# Reading a nanobody interface with Enhancer of rudimentary homolog

The target is Enhancer of rudimentary homolog, a small, highly conserved protein, here from bilaterian animals.

Target sequence: MIRIQKLTAVAEFGAMSHTILLIQTTKRPEGRTYADYKSVNECMEGVCKIMNPNSPSIKYDISQLFDFINDLADLSCLVYRADTQTYQPYKKDWIKEKIYMLLHRQAQQADK

The site is a largely helical surface that mixes hydrophobic and charged side chains. Our binder is a 121-residue nanobody.

Starting sequence: QVQLVESGGALVQPGGSLRLSCAASGFTFSDFVMRWYRQAPGKEREWVAYIYPGGIDISYEDSVKGRFTISRDDARNTVYLQMNSLKPEDTAVYYCAKGDEDSDDENGFSWGQGTQVTVSS

Numbering runs sequentially along each chain, without an antibody scheme. At the start, the binder's first recognition loop, CDR1, meets target Glu97, Met101 and His104. CDR2 covers target Ile62, Phe66 and Tyr100 along with Asp93, Lys96 and Glu97, while CDR3 reaches target Arg81, Trp94 and Arg105.

All structures and binding changes here come from computation, with nothing measured at the bench. Each step makes one or two swaps in the working design, the best one so far.

## Step 1: p.Pro53Ile and p.Ile56Phe

Problem: In CDR2, Pro53 rests on target Tyr100, and Ile56 lies against target Ile62, Phe66 and Tyr100. What happens when both become larger hydrophobic residues?

Solution: The variant underperforms in silico, so we keep the starting design. No reliable pose emerges. The patch may lack room for more bulk, or the loop may need proline's rigidity.

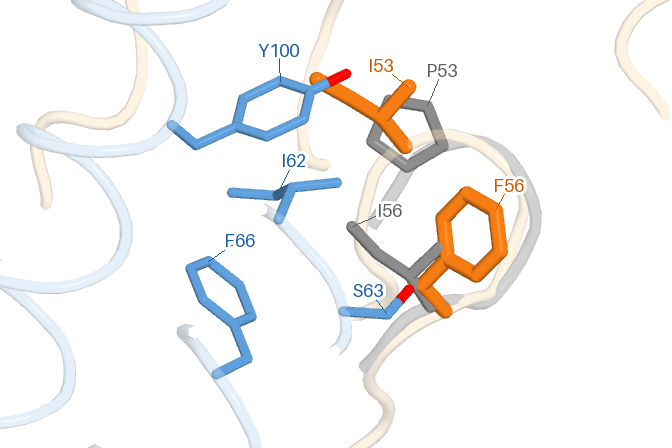
The swaps p.Pro53Ile and p.Ile56Phe are laid onto the earlier pose, with old side chains gray, new ones orange, and target Ile62, Ser63, Phe66 and Tyr100 blue. The close-ups each come from a single predicted structure, whose polar contacts are dashed; only those that persist from model to model count as bonds in the text.

## Step 2: p.Tyr52Phe and p.Asp102Tyr

Problem: Tyr52 in CDR2 touches target Phe66, Glu97 and Tyr100 and hydrogen-bonds to the Glu97 backbone. Asp102 in CDR3 forms a salt bridge with target Arg105. What follows from removing the hydroxyl and the charge?

Solution: The pair is predicted to be neutral and is not kept. Phe52 loses the hydrogen bond but retains the packing and adds target Lys96. Tyr102 lies against target Glu12, and binder Asp104 gains a backbone hydrogen bond with target Tyr90. Gains and losses may roughly cancel.

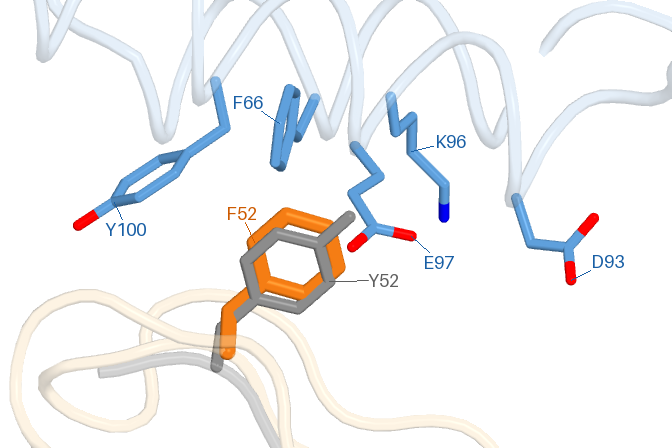
The swap p.Tyr52Phe is shown among target Phe66, Lys96, Glu97 and Tyr100.

## Step 3: p.Phe32His and p.Gly108Ala

Problem: Phe32 in CDR1 leans on target Met101, while Gly108 in CDR3 makes no consistent target contact. What do a more polar ring and an added methyl group do?

Solution: The calculation strongly favors the pair, and both swaps enter the working design. His32 still meets Met101, and Ala108 has no lasting partner. Elsewhere, binder Asp102 gains packing with target Phe13 and a backbone hydrogen bond with Tyr90. Binder Asp104 trades its backbone hydrogen bond with target Trp94 for a bond to the Lys91 backbone. CDR3 may settle better, but neither swap can be credited alone.

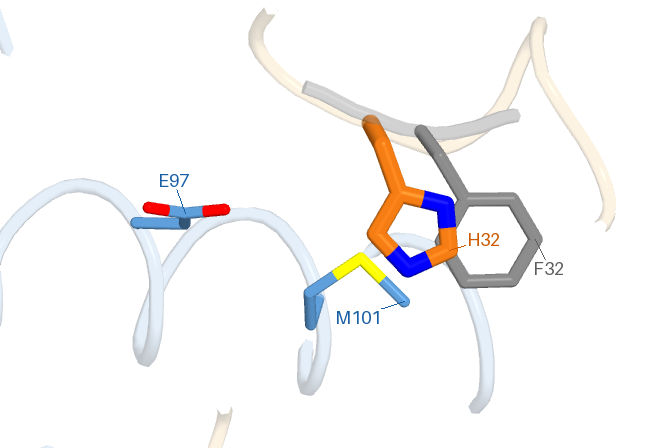
The swap p.Phe32His appears beside target Glu97 and Met101.

## Step 4: p.Asp57Ile

Problem: Asp57 in CDR2 sits against target Phe66 and forms a salt bridge with Lys96. How does a hydrophobic side chain fare here?

Solution: The predicted effect is strongly negative, and Asp57 stays. The binder cannot be placed with confidence. Isoleucine could suit an aromatic neighbor, but it offers the lysine no countercharge, which probably matters more.

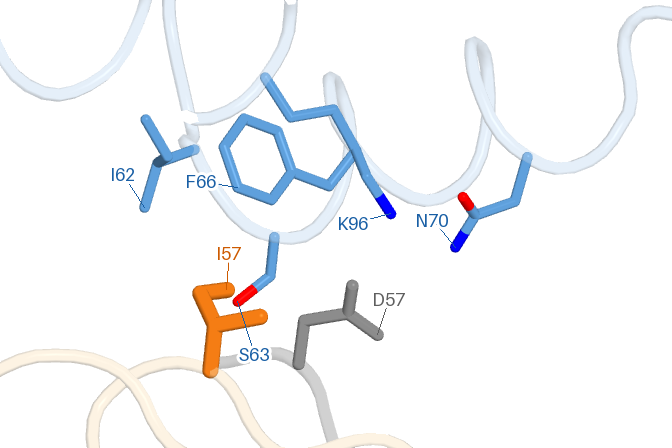
The swap p.Asp57Ile is drawn with target Phe66, Asn70 and Lys96.

## Step 5: p.Val33Asn and p.Arg35His

Problem: In CDR1, Val33 presses against target Glu97, and Arg35 forms a salt bridge with it. How do asparagine and histidine compare?

Solution: They underperform badly in silico and are dropped. With no dependable pose, we can only infer why: histidine is shorter than arginine and mostly uncharged, while asparagine makes a nonpolar contact polar.

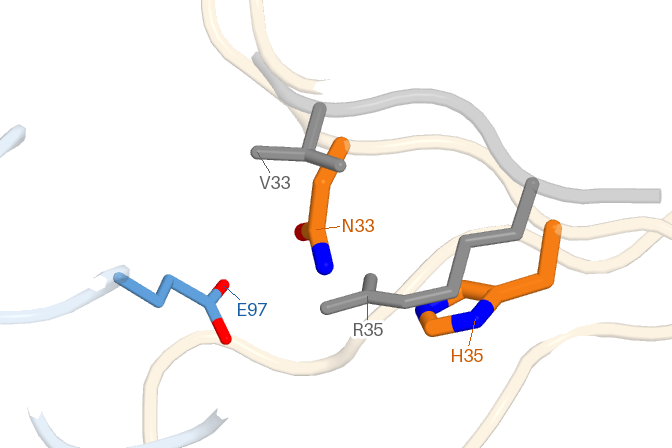
The swaps p.Val33Asn and p.Arg35His are shown with target Glu97.

## Step 6: p.Asp57Ser

Problem: Binder Asp57 contacts target Phe66 and pairs with Lys96. What if it becomes a small, polar serine?

Solution: This swap is strongly disfavored by the calculation and set aside. Its pose is uncertain. Since both a hydrophobic and a neutral polar replacement fare poorly, the negative charge facing Lys96 is the likely requirement.

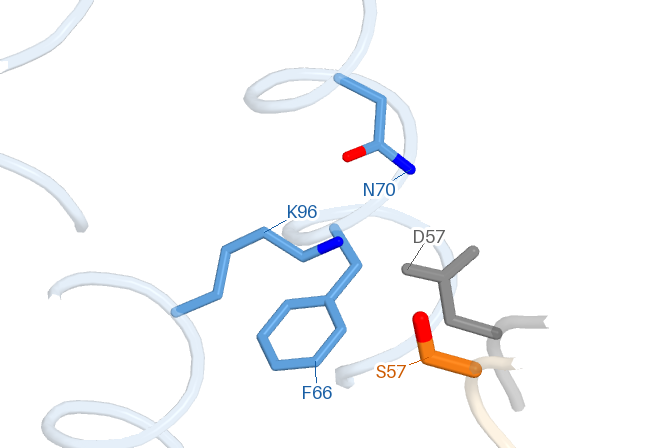
Target Phe66, Asn70 and Lys96 accompany p.Asp57Ser.

## Step 7: p.Ile56Trp and p.Asp104Gln

Problem: Binder Ile56 covers target Ile62, Phe66 and Tyr100. Asp104 in CDR3 lies on target Tyr90 and Trp94 and hydrogen-bonds to the Lys91 backbone. What comes of enlarging the first and neutralizing the second?

Solution: The pair is predicted to be highly deleterious, leaving the working design unchanged. No trustworthy contacts can be read. Tryptophan may crowd the hydrophobic patch, or the longer glutamine may fit poorly beside Lys91.

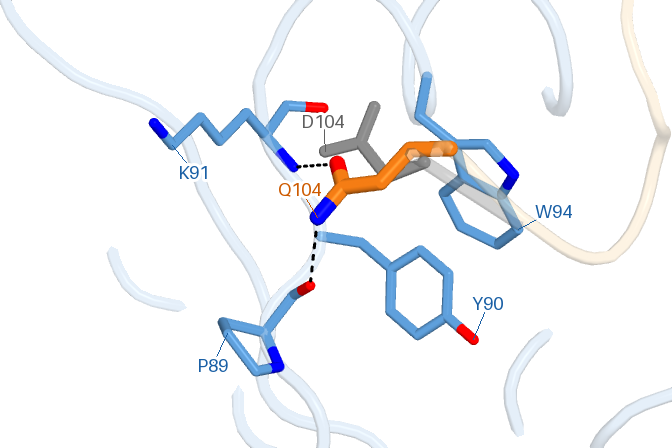
The swap p.Asp104Gln appears near target Tyr90, Lys91 and Trp94.

## Step 8: p.Pro53Glu

Problem: The ring of binder Pro53 rests on target Tyr100. What does a flexible, acidic side chain do in its place?

Solution: It has a large negative predicted effect, so proline remains. The complex has no well-defined pose. Proline probably supplies both a compact nonpolar surface for the tyrosine and a restraint on CDR2, and glutamate offers neither.

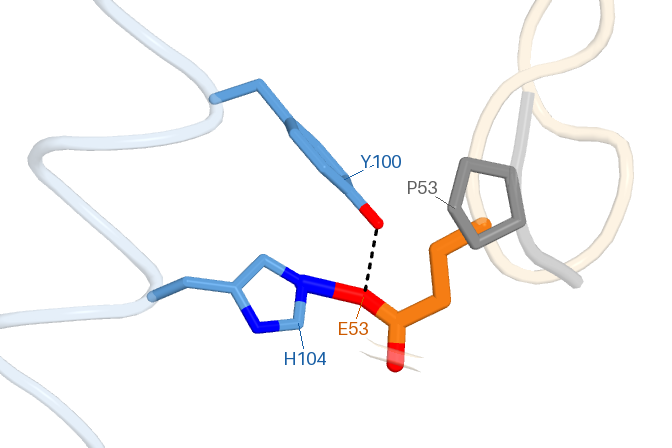
The swap p.Pro53Glu is shown beside target Tyr100 and His104.

## Step 9: p.Tyr52Leu and p.Pro53Ile

Problem: Binder Tyr52 nestles among target Phe66, Glu97 and Tyr100, bonding to the Glu97 backbone, and binder Pro53 also touches Tyr100. How do branched aliphatic residues perform here?

Solution: The calculation heavily disfavors them, and neither is kept. Their placement is unresolved. Leucine lacks the flat ring and hydroxyl, which may compound any cost of losing proline.

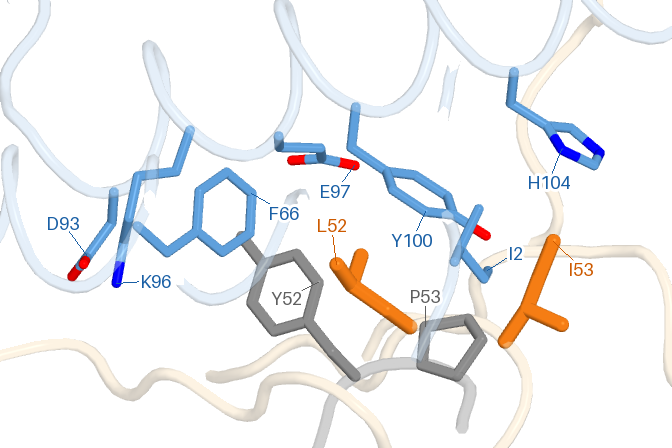
The swaps p.Tyr52Leu and p.Pro53Ile are drawn with target Phe66, Glu97 and Tyr100.

## Step 10: p.Tyr52Phe and p.Ser103Asp

Problem: Binder Tyr52 hydrogen-bonds to the target Glu97 backbone beside Phe66 and Tyr100. Ser103 in CDR3 only grazes target Tyr90 and Trp94. What happens when phenylalanine comes with a new acid?

Solution: This variant underperforms by a wide margin in silico and is discarded. It yields no convincing pose. Another acid in an already acidic loop may add to the cost of the lost hydrogen bond, although the background also differs from step 2.

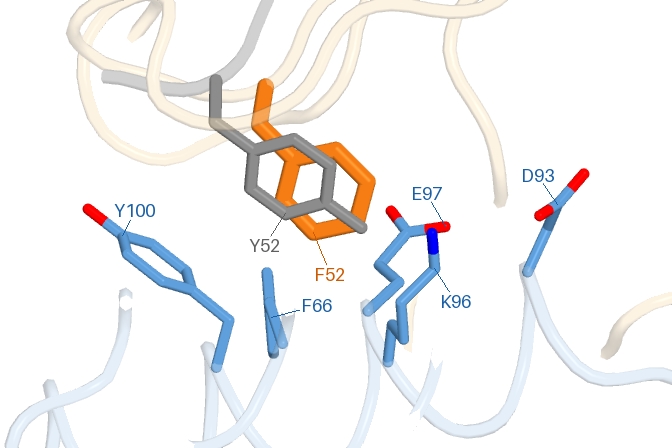
Target Phe66, Lys96, Glu97 and Tyr100 surround p.Tyr52Phe.

## Step 11: p.Asp31Tyr

Problem: Asp31 in CDR1 touches target Met101 and His104 and hydrogen-bonds to the histidine. What does a long aromatic side chain bring?

Solution: The swap is predicted to be deleterious, and Asp31 stays. Tyr31 still touches His104 and now hydrogen-bonds to target Gln108, but the bond to His104 and the Met101 contact disappear. The new bond apparently does not repay those losses.

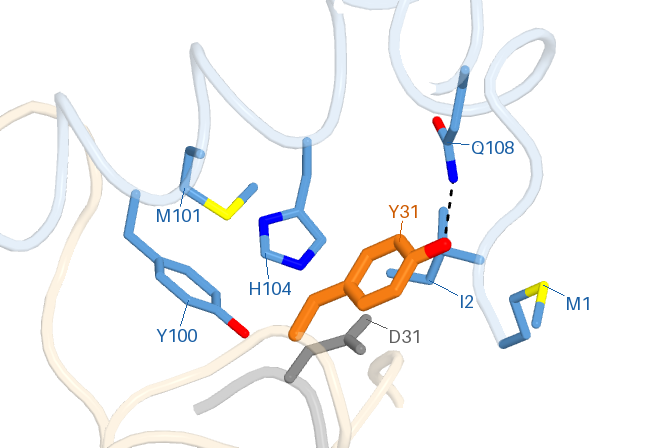
The swap p.Asp31Tyr is shown with target Met101, His104 and Gln108.

## Step 12: p.Arg35Asp

Problem: Binder Arg35 forms a salt bridge with target Glu97. What follows from reversing its charge?

Solution: The predicted effect is sharply negative, and we retain arginine. No reliable arrangement is found. Aspartate probably turns attraction into repulsion, which fits the idea from step 5 that this position needs a positive charge.

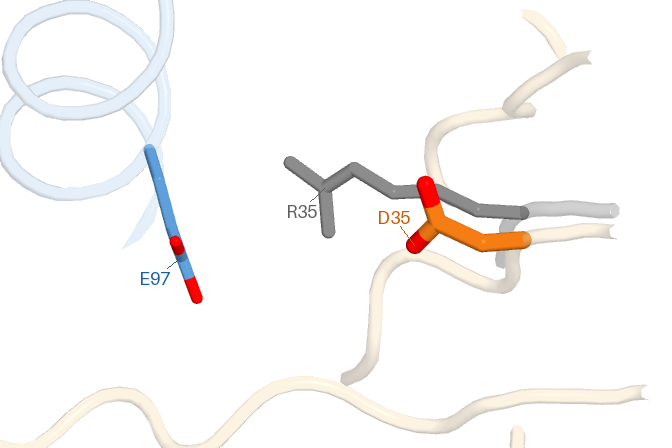
The swap p.Arg35Asp appears with target Glu97.

## Step 13: p.Gly99Glu and p.Asp104Gly

Problem: In CDR3, Gly99 just brushes target Glu97, while Asp104 contacts target Tyr90, Trp94 and the Lys91 backbone. What if the acid and the glycine effectively change places?

Solution: The exchange is strongly disfavored by the calculation and goes no further. The pose is too uncertain to interpret. Glu99 may repel target Glu97, while Gly104 gives up a contacting side chain and may loosen the loop.

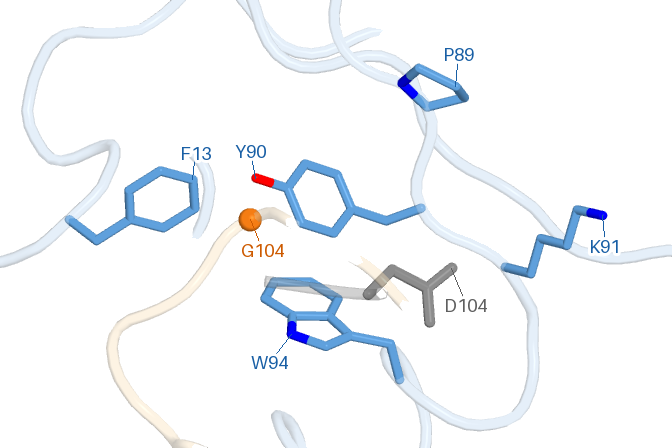
The swap p.Asp104Gly is laid onto the earlier pose beside target Tyr90, Lys91 and Trp94.

## Step 14: p.Tyr52Gln and p.Ile56Met

Problem: Binder Tyr52 and Ile56 share target Phe66 and Tyr100, with the former also meeting Glu97 and the latter Ile62. How do more flexible side chains fare?

Solution: They are predicted to be very deleterious and are not adopted. The binder finds no clear position. The ring and the branched chain may provide a ready-made hydrophobic shape that glutamine and methionine lack.

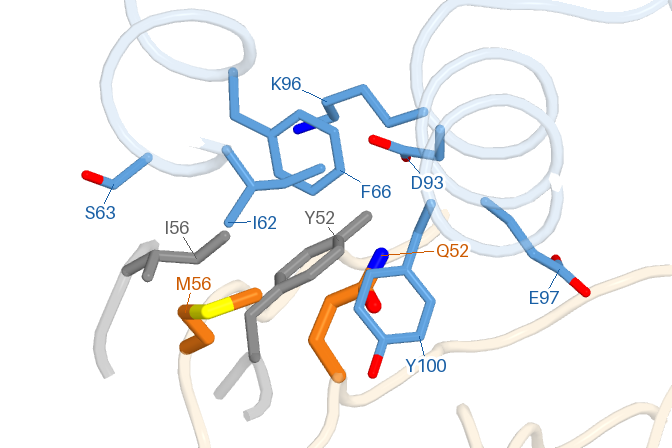
The swaps p.Tyr52Gln and p.Ile56Met are shown among target Ile62, Phe66, Glu97 and Tyr100.

## Step 15: p.Val33Tyr

Problem: Val33 in CDR1 lies against target Glu97. What does the larger surface of tyrosine do?

Solution: Tyrosine greatly underperforms valine in silico and is rejected. New contacts cannot be assigned, but crowding is plausible. Together with step 5, this suggests a preference for a small nonpolar residue.

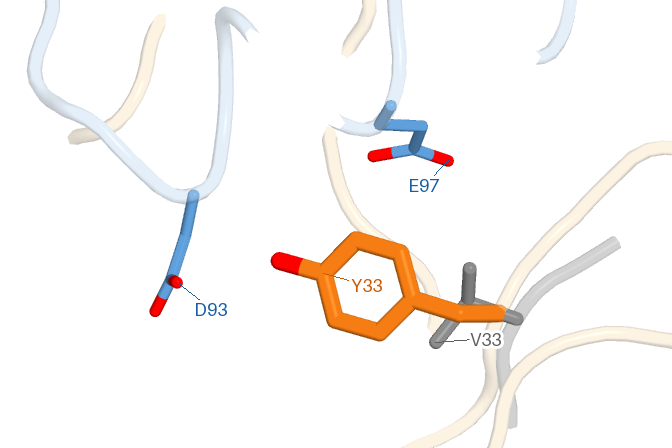
The swap p.Val33Tyr is drawn near target Asp93 and Glu97.

## Step 16: p.Gly99Arg

Problem: Binder Gly99 makes only glancing contact with target Glu97. What happens when it gains a long, positive side chain?

Solution: The swap is predicted to be beneficial and joins the working design. Arg99 forms salt bridges with target Asp93 and Glu97 and lies along Trp94 and Glu97.

The pose also shifts. Binder Arg35 gains a salt bridge with target Asp93, and binder Asp104 gains one with target Arg81 plus a backbone hydrogen bond with Gln88. Binder Ile56 leaves target Phe66, and binder Asp102 loses its Phe13 packing and Tyr90 bond. Better charge matching at the acidic patch probably outweighs these losses.

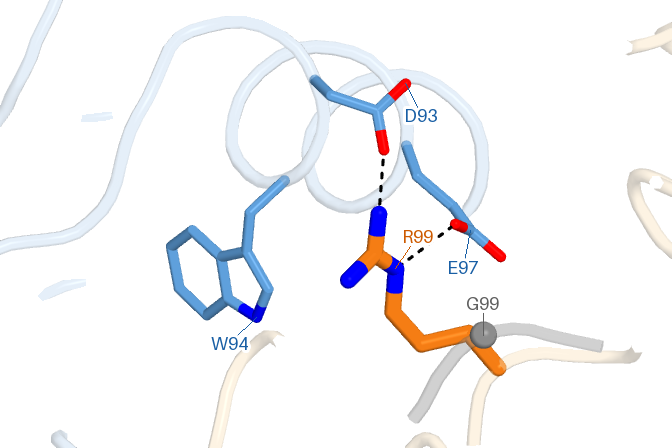
The swap p.Gly99Arg is shown with target Asp93, Trp94 and Glu97.

## Step 17: p.Tyr52Phe and p.Glu106Pro

Problem: Binder Tyr52 retains its packing and its bond to the target Glu97 backbone. Glu106 in CDR3 rests on target Tyr90 and Trp94 and hydrogen-bonds to the Lys91 backbone. How do nonpolar replacements compare?

Solution: The calculation disfavors the pair, so neither carries forward. Both hydrogen bonds vanish, as does the bond from binder Asp104 to target Gln88. Phe52 adds target Lys96, Pro106 touches target Gln88 and Tyr90, and binder Ile56 regains Phe66. This packing seems insufficient to replace the polar contacts.

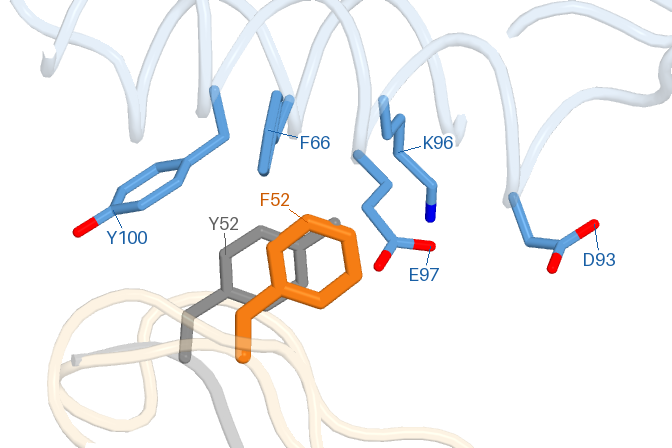
The swap p.Tyr52Phe appears among target Phe66, Lys96, Glu97 and Tyr100.

## Step 18: p.Tyr52Phe

Problem: Binder Tyr52 contacts target Phe66, Glu97 and Tyr100 and bonds to the Glu97 backbone. What does removing only its hydroxyl do?

Solution: The predicted effect is negative, and tyrosine stays. Phe52 keeps the packing and adds target Lys96 but loses the hydrogen bond. Binder Asp104 loses its bonds to target Arg81, Gln88 and Tyr90, although binder Ile56 regains Phe66 and binder Glu106 gains Phe13 packing and a hydrogen bond to Trp94. The hydroxyl probably helps align the binder. In step 2, the partner swap or the different background may have masked its loss.

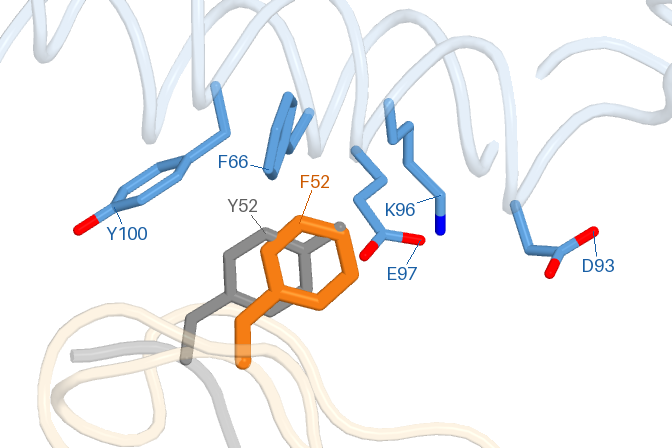
Target Phe66, Asp93, Lys96, Glu97 and Tyr100 are drawn around p.Tyr52Phe.

## What the target wants

The best design comes from step 16 and carries p.Phe32His, p.Gly99Arg and p.Gly108Ala. It far outperforms the start in silico, with a moderately confident predicted interface.

Final sequence: QVQLVESGGALVQPGGSLRLSCAASGFTFSDHVMRWYRQAPGKEREWVAYIYPGGIDISYEDSVKGRFTISRDDARNTVYLQMNSLKPEDTAVYYCAKRDEDSDDENAFSWGQGTQVTVSS

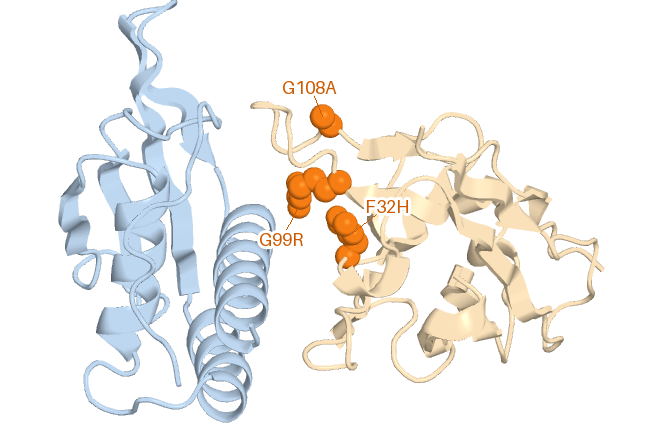
The whole final complex shows the target in pale blue, the binder in pale orange, and side chains changed from the start as orange spheres.

The predictions favor matched charges: arginines at binder positions 35 and 99 facing target Asp93 and Glu97, and aspartate at 57 facing target Lys96. On the target's Ile62, Phe66 and Tyr100 patch, they favor binder Tyr52 with its hydroxyl, a compact Pro53 and Ile56, though the last is never varied alone.

In CDR1, they favor a small Val33 and an Asp31 that bonds to target His104. His32 is supported only together with Ala108. In CDR3, Asp104 and Glu106 make polar contacts around target Tyr90, but their individual worth is untested.

The calculations argue against removing the matched charges, putting bulky rings at binder positions 31 or 33, and replacing Tyr52 or Pro53. Paired swaps also suggest avoiding rings at 56 and new acids at 99 or 103.